The target is a MarR family winged helix-turn-helix transcriptional regulator from Clostridium, possibly one domain of it: MLVNRLIEMNFDENKKYKDWFGKPFNINDQIISLKKEEKIVLYYLYKYGESPMGDITSSFGFAHSTTNYVVKNLEAKELVSVNPSQNDNRVRLINLTPKGHDLLILLMDHLEKISLKIISDLFPIICSNLKNELTDEEEKVLDKLLTKIHTSIKNIE

The starting design is a 91-residue minibinder: MSLDEKIAKVLIKQLEKAQKNGEKDVDYDFIEVIKILKEDDNLSKKEANNIIARAVIIILLKGYEQKDEDKKDDYKKLAAKLLYFYFAFMQ

Modelled complex:
Amino acid sequence: MLVNRLIEMNFDENKKYKDWFGKPFNINDQIISLKKEEKIVLYYLYKYGESPMGDITSSFGFAHSTTNYVVKNLEAKELVSVNPSQNDNRVRLINLTPKGHDLLILLMDHLEKISLKIISDLFPIICSNLKNELTDEEEKVLDKLLTKIHTSIKNIE
Amino acid sequence: MSLDEKIAKVLIKQLEKAQKNGEKDVDYDFIEVIKILKEDDNLSKKEANNIIARAVIIILLKGYEQKDEDKKDDYKKLAAKLLYFYFAFMQ
Repeated sequence: MLVNRLIEMNFDENKKYKDWFGKPFNINDQIISLKKEEKIVLYYLYKYGESPMGDITSSFGFAHSTTNYVVKNLEAKELVSVNPSQNDNRVRLINLTPKGHDLLILLMDHLEKISLKIISDLFPIICSNLKNELTDEEEKVLDKLLTKIHTSIKNIE
Repeated sequence: MSLDEKIAKVLIKQLEKAQKNGEKDVDYDFIEVIKILKEDDNLSKKEANNIIARAVIIILLKGYEQKDEDKKDDYKKLAAKLLYFYFAFMQ
């Protein structure tokens, strides 16, 4: 039963979701493309606010050169600002610009219908990797949950 | 504790705290997910996908245990947000 709901889909070959997550953004008539490390740093600043460069470095285990490169690229894209700290001018504080905030909100849009559709399309593929690790009862529960999720998406479209 | 269990636990704690405080739209801290995945700096893309899949399963099974349909829905939303964050930000 679970096997019949697990459609063999390769995440790397699912063009629909690769295009959705990897495409450049058009903001204020500018095409913006972000690497993973740039997206993570933007999210960090969204969650924790203005932050010292060193806090970002230590939080992700980046080399100093990596953080500096990422922040420079974000600054060049006008997504962050870099200012010396008033308390210690050797400390650089990184913050989101309004443009950076707006871009991050687009990245974080968790519309329920989009999120449920992602589960319905991707979760059967993810579960196929775990097929032999589940008990029969766990498979039945997951099968019921997948059915409910799929039905919910059909009702939203 | 395995990485998938750590991820699920950290996010379920955030959800349950928000439920106690009467918060209806939880702003999860997904930095914790990034930190947990980086505990193993040799993870392949496939291994990370499997860790996230198992975390999503744990969250959904926890939601299935709930008696209240609104609480069940919260766990589905959490699972969906975790998948979205992982594929939007970490791929």

The site is mostly helical. Binder helix 2 and the loop before it meet the target's I40, Y43, Y44, K47, Y48 and F60. Helix 3 runs along the target from F123 to L145, and helix 4 reaches its F21, K39 and the stretch from L104 to L122. Every structure and outcome here is computed, and none has been confirmed by experiment. All mutations are in the binder, and each mutant is built on and compared with the best design so far.

Binder I57, in helix 3, touches target F123, L130 and L142. In helix 4, A80 meets target S115 and I119, and F89 nestles among K39, Y43, L104, L107 and M108. What does I57L/A80I/F89Y mean for binding?

Predicted binding is greatly reduced, and the mutant cannot be placed reliably. Added bulk at 80 or a hydroxyl at 89 might disturb the fit, but the mutations cannot be judged separately.

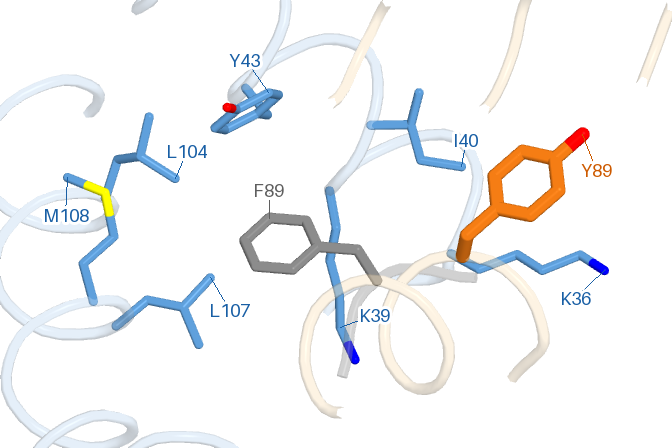
F89Y near target K39, Y43, L104, L107 and M108, with the old side chain gray, the new one orange and target residues blue. Throughout, dashed lines are the polar contacts of just the one model drawn; the description keeps to bonds found in a majority of the models.

Binder F87, in helix 4, rests against target F11, F21 and L122. How does F87I affect affinity?

There is no discernible effect on predicted affinity. I87 keeps target F21 and finds I118, so another hydrophobic side chain apparently serves about as well. The starting design stays.

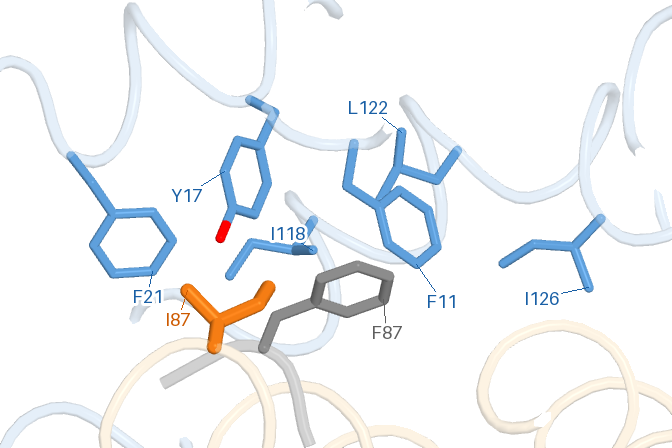
F87I with target F11, F21, I118 and L122.

Binder loop residue D29 touches target K47 and hydrogen-bonds to Y48. K46, in helix 3, grazes target N129, and L83, in helix 4, meets I119. What would you expect from D29I/K46S/L83F?

Expect far weaker binding, with no dependable arrangement of the complex. Isoleucine cannot make the side-chain hydrogen bond, and phenylalanine may crowd position 83, but the cause is unresolved.

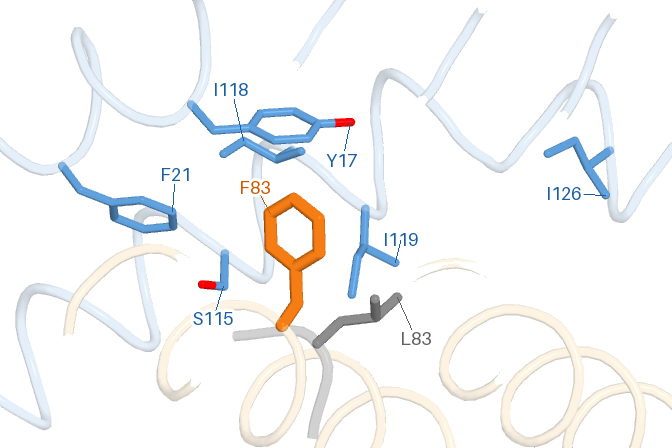
L83F with target F21, I118, I119 and I126.

Binder I57 lies against target F123, L130 and L142, while A88, in helix 4, touches F21 and makes a backbone hydrogen bond to K39. Does I57T/A88S compromise recognition?

Yes, predicted recognition suffers. T57 has no lasting partner, and S88 touches target L107 instead. Both mutations put hydroxyls beside hydrophobic residues, so either could be responsible.

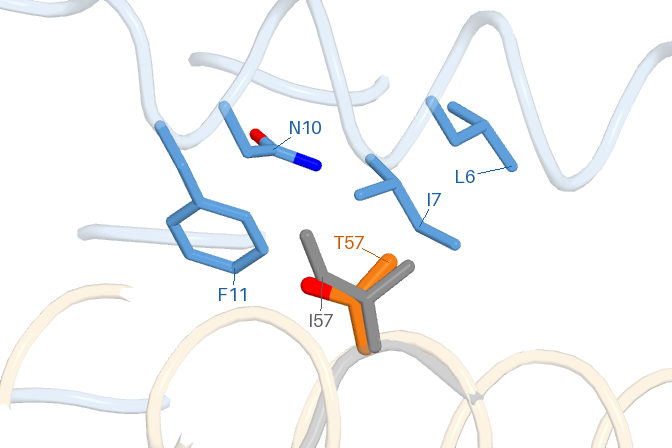
I57T near target L6, I7, N10 and F11, with the earlier binder superimposed on the mutant's pose.

Binder N49, in helix 3, touches target F11. What is the binding consequence of N49Q?

Predicted binding is enhanced. Q49 hydrogen-bonds to the backbone of target I125 and leans on I126, while binder K46 and N50 gain contact with target N129 and L130. The extra methylene probably brings the amide within reach of that backbone. N49Q is carried forward.

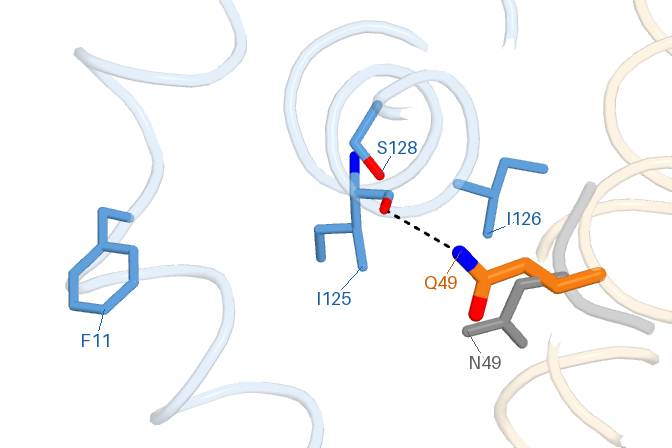
N49Q with target F11, I125, I126 and S128.

Binder K38, in helix 2, now touches target S59. What effect does K38E have on affinity?

Predicted affinity increases. E38 forms a salt bridge with target K36 and touches I40, although binder D27 and D29 lose hydrogen bonds to target K47 and Y48. A negative charge likely suits the nearby lysine better than a positive one. K38E is kept.

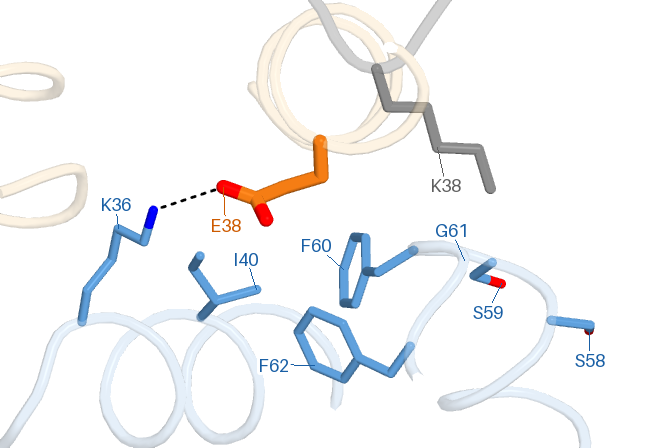
K38E with target K36, I40, S59 and F60.

Binder A88 sets its methyl group against target F21, and its backbone bonds to K39. What would you expect if A88G were applied?

Expect much weaker binding. The hydrogen bond survives, but the contact with target F21 disappears. Glycine probably leaves a gap, and its flexibility may also loosen the end of helix 4.

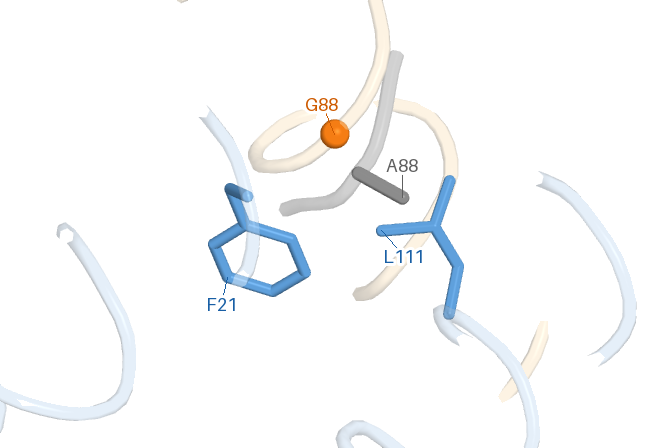
A88G with target F21 and L111.

Binder loop residue Y28 makes a backbone hydrogen bond to target Y43, and K77, in helix 4, only brushes I114. Does Y28I/K77Y compromise recognition?

Yes, recognition is predicted to weaken. I28 just skims target Y43 and K47, while Y77 reaches L116. Binder N50 and A53 also lose target L130. This mutant alone cannot show which mutation is costly.

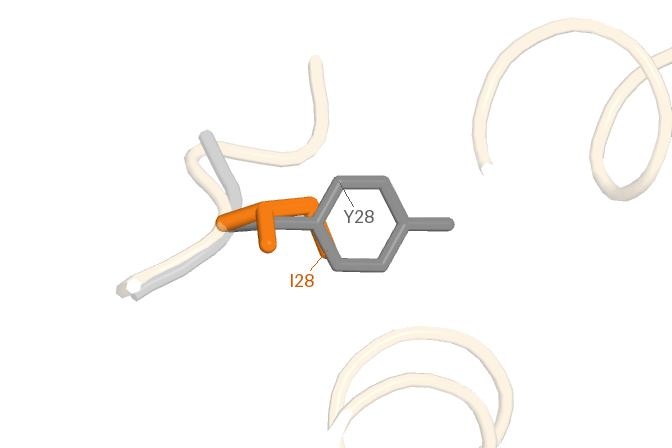
Y28I, with no target residue close enough to draw.

Binder Y28 still has its backbone bond to target Y43. What does Y28I alone mean for binding?

Predicted binding is reduced. I28 keeps the bond, and only distant contacts shift, so the interface offers no clear explanation. Y28I could account for the previous loss without any harm from K77Y.

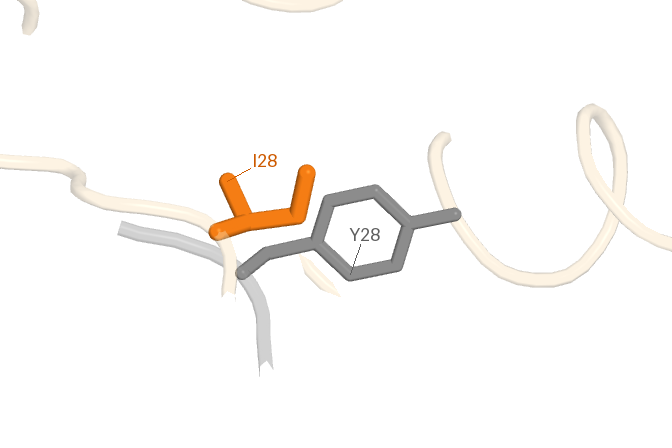
Y28I alone, with no target residue near enough to show.

In binder helix 3, R54 touches target L130 and pairs with E133, and L61 meets E138 and V141. F89 sits beside target Y43, L104, L107 and M108. How does R54L/L61Y/F89Q affect affinity?

Predicted affinity decreases sharply, and no trustworthy complex emerges. The mutant removes a salt-bridging charge, enlarges an interface residue and puts an amide in a greasy pocket, any of which might contribute.

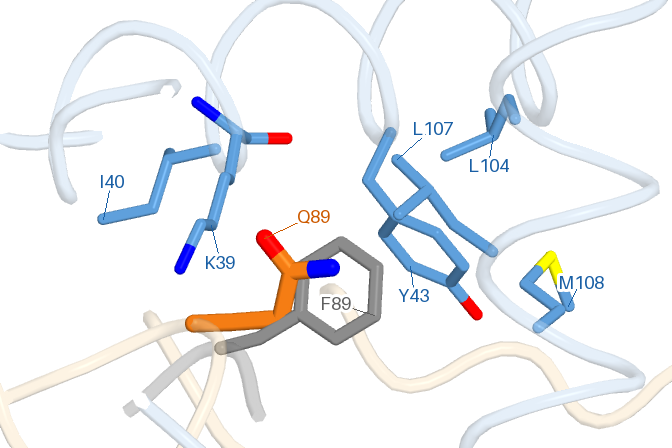
F89Q with target K39, Y43, L104, L107 and M108.

Binder L3, in helix 1, and Y86, in helix 4, have no consistent target partners, and K77 grazes target I114. What would you expect from L3K/K77Y/Y86F?

Expect stronger binding. Y77 lies against target L116 and binder A80 gains I114, while K3 and F86 still make no regular contact. An aromatic ring plausibly suits this hydrophobic loop, but the other mutations could act through the binder's fold, so the credit is shared. All three are carried forward.

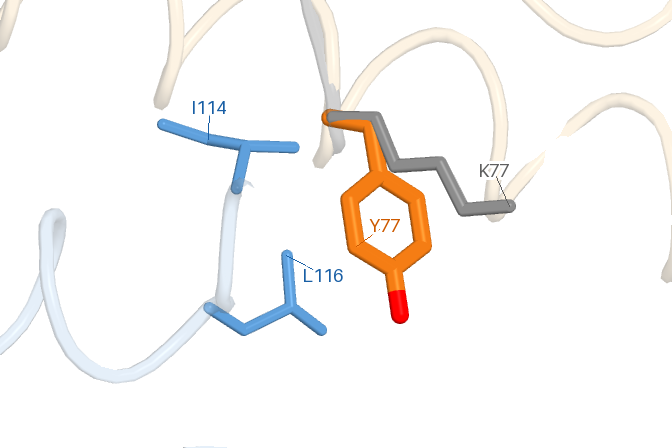
K77Y with target I114 and L116.

Binder I31, in helix 2, is cradled by target Y43, Y44, K47 and Y48, and F89 remains beside L104, L107 and M108. Does I31D/F89Y compromise recognition?

Yes, predicted recognition is severely compromised, and the binder's placement becomes uncertain. Burying a carboxylate among tyrosine rings is probably expensive. F89Y again appears in a large loss, though again with another mutation.

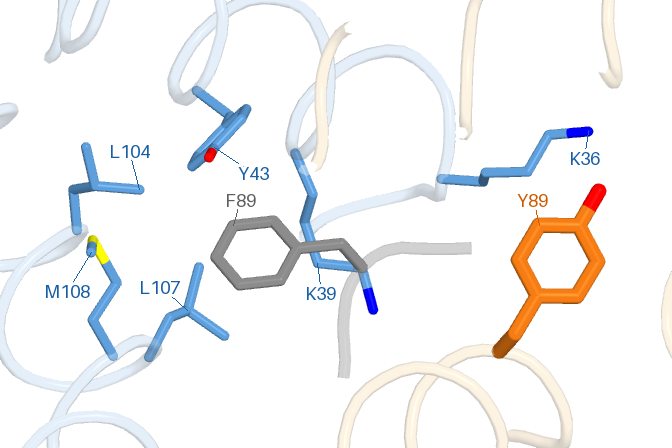
F89Y near target K39, Y43, L107 and M108, with the mutant superimposed on the earlier design's pose.

Binder I31 meets target Y43, Y44, K47 and Y48. Binder E38 and R54 form salt bridges with target K36 and E133 respectively. What is the binding consequence of I31V/E38W/R54H?

Predicted binding is greatly reduced, and the binder shifts. V31 keeps the tyrosines, W38 touches target I40, F60 and F62, and H54 ends up at target V3. Both salt bridges are gone, which may outweigh the new hydrophobic contacts.

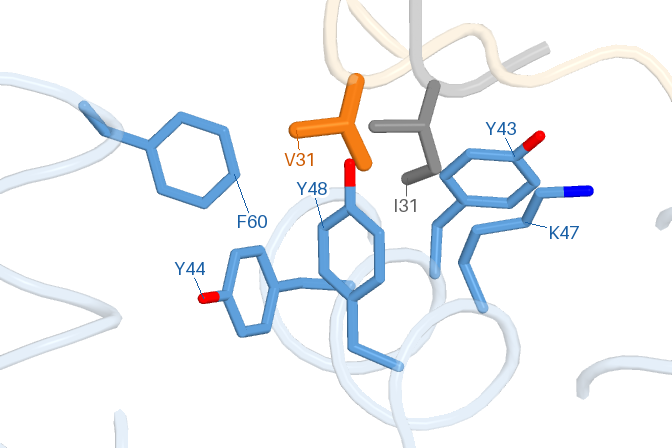
I31V with target Y43, Y44, K47, Y48 and F60.

Binder E38 pairs with target K36 and touches I40, while K81, in helix 4, lies along L111 and I114. What effect does E38I/K81M have on affinity?

Predicted affinity decreases. I38 touches target F60 instead, and M81 keeps only L111. Losing the salt bridge fits the earlier gain from K38E, although K81M may share the cost.

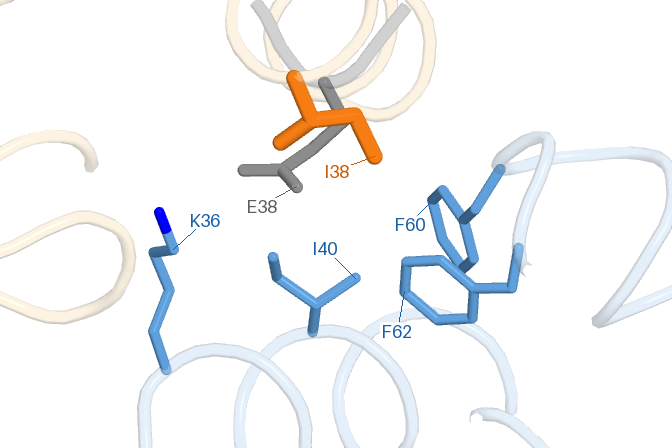
E38I with target K36, I40, F60 and F62.

Binder F89 is surrounded by target K39, Y43, L104, L107 and M108. What would you expect from F89D?

Expect far weaker binding, with no convincing placement on the target. This single mutation isolates position 89. Despite the nearby lysine, the largely hydrophobic pocket seems to need a nonpolar occupant, consistent with the losses in every mutant carrying tyrosine or glutamine here.

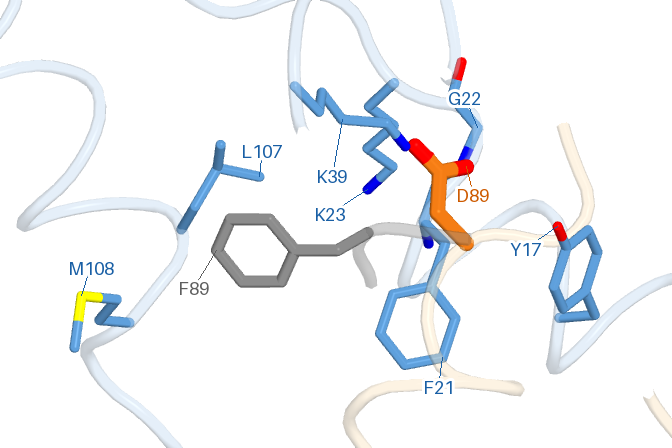
F89D near target F21, K39, L107 and M108, with the mutant overlaid on the earlier design's pose.

Binder L83 now contacts target I119, L122, F123 and I126. Does L83M compromise recognition?

Yes, predicted recognition weakens, even though M83 keeps those partners and adds target I118. Nearby, binder K76 loses target L116, and A80 and K81 lose I114. Leucine's branched shape may seat helix 4 better than flexible methionine does.

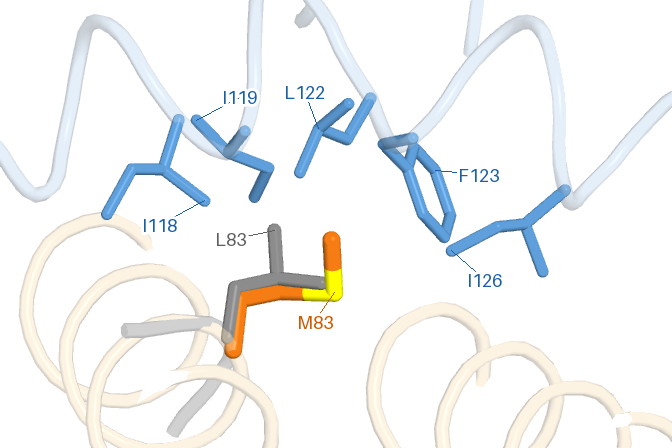
L83M with target I118, I119, L122, F123 and I126.

Binder K46 brushes target N129. Y84, in helix 4, hydrogen-bonds to the backbone of target L107 and touches H110, L111, I114 and I118. What does K46D/Y84I mean for binding?

Predicted binding is greatly reduced. D46 has no stable partner, and I84 touches target L111, S115 and I118 without the hydrogen bond. Losing tyrosine's reach and hydroxyl is a plausible cause, but the charge reversal at 46 is not tested separately.

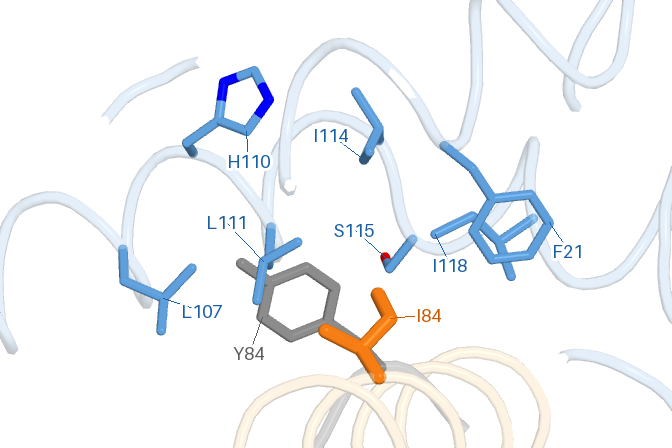
Y84I with target L107, H110, L111, I114, S115 and I118.

Binder Y28 now makes backbone hydrogen bonds to target Y43 and K47, while A88 touches F21 and bonds through its backbone to K39. How does Y28I/A88Q affect affinity?

Predicted affinity increases. I28 only grazes its former partners. Q88 keeps alanine's contacts, and also touches target L107 and hydrogen-bonds to its backbone. Since Y28I alone weakened an earlier design in the predictions, Q88 may be supplying the gain, but it is never tested alone. Both mutations are kept.

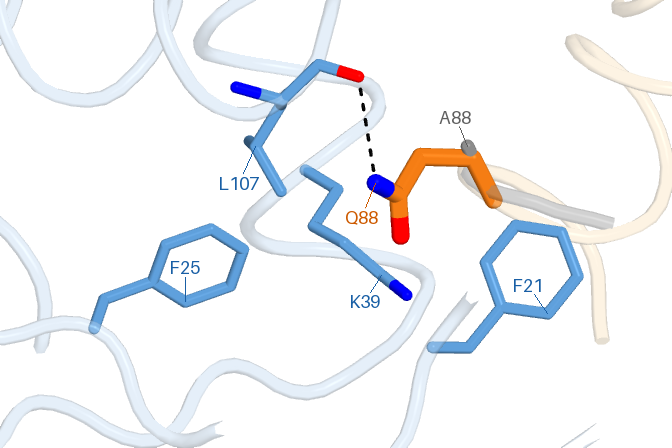
A88Q with target F21, F25, K39 and L107.

The best design overall carries L3K/Y28I/K38E/N49Q/K77Y/Y86F/A88Q. It is predicted to bind far better than the start, with a confidently modelled interface: MSKDEKIAKVLIKQLEKAQKNGEKDVDIDFIEVIKILEEDDNLSKKEAQNIIARAVIIILLKGYEQKDEDKKDDYKYLAAKLLYFFFQFMQ

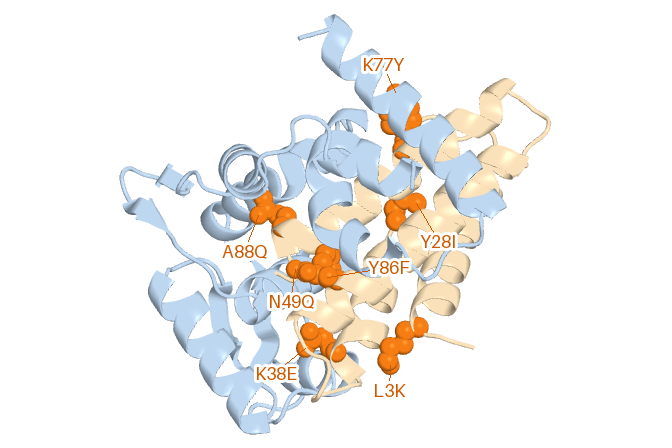
The whole final complex, with the target pale blue, the binder pale orange and side chains that differ from the start shown as orange spheres.

For this target, the predictions favor close hydrophobic contact supported by well-placed polar groups. Binder helix 4 carries much of the interface. It does best with phenylalanine at 89 for the target's L104, L107 and M108, leucine at 83 for I119 and F123, and a side chain at 88 that reaches F21. Position 87 accepts phenylalanine or isoleucine. Single mutations also support glutamate at 38, opposite target K36, and glutamine at 49, beside target I125 and I126.

Combined mutations give less certain support to tyrosine at 84 and glutamine at 88, both bonding to the backbone of target L107, and to tyrosine at 77 against L116. The same caution applies to keeping isoleucine at 31 and 57 on their hydrophobic patches, and arginine at 54 opposite target E133.

The predictions argue against aspartate, and probably other polar groups, at 89, against glycine at 88 and methionine at 83, and against giving up the salt bridges for extra hydrophobic contact.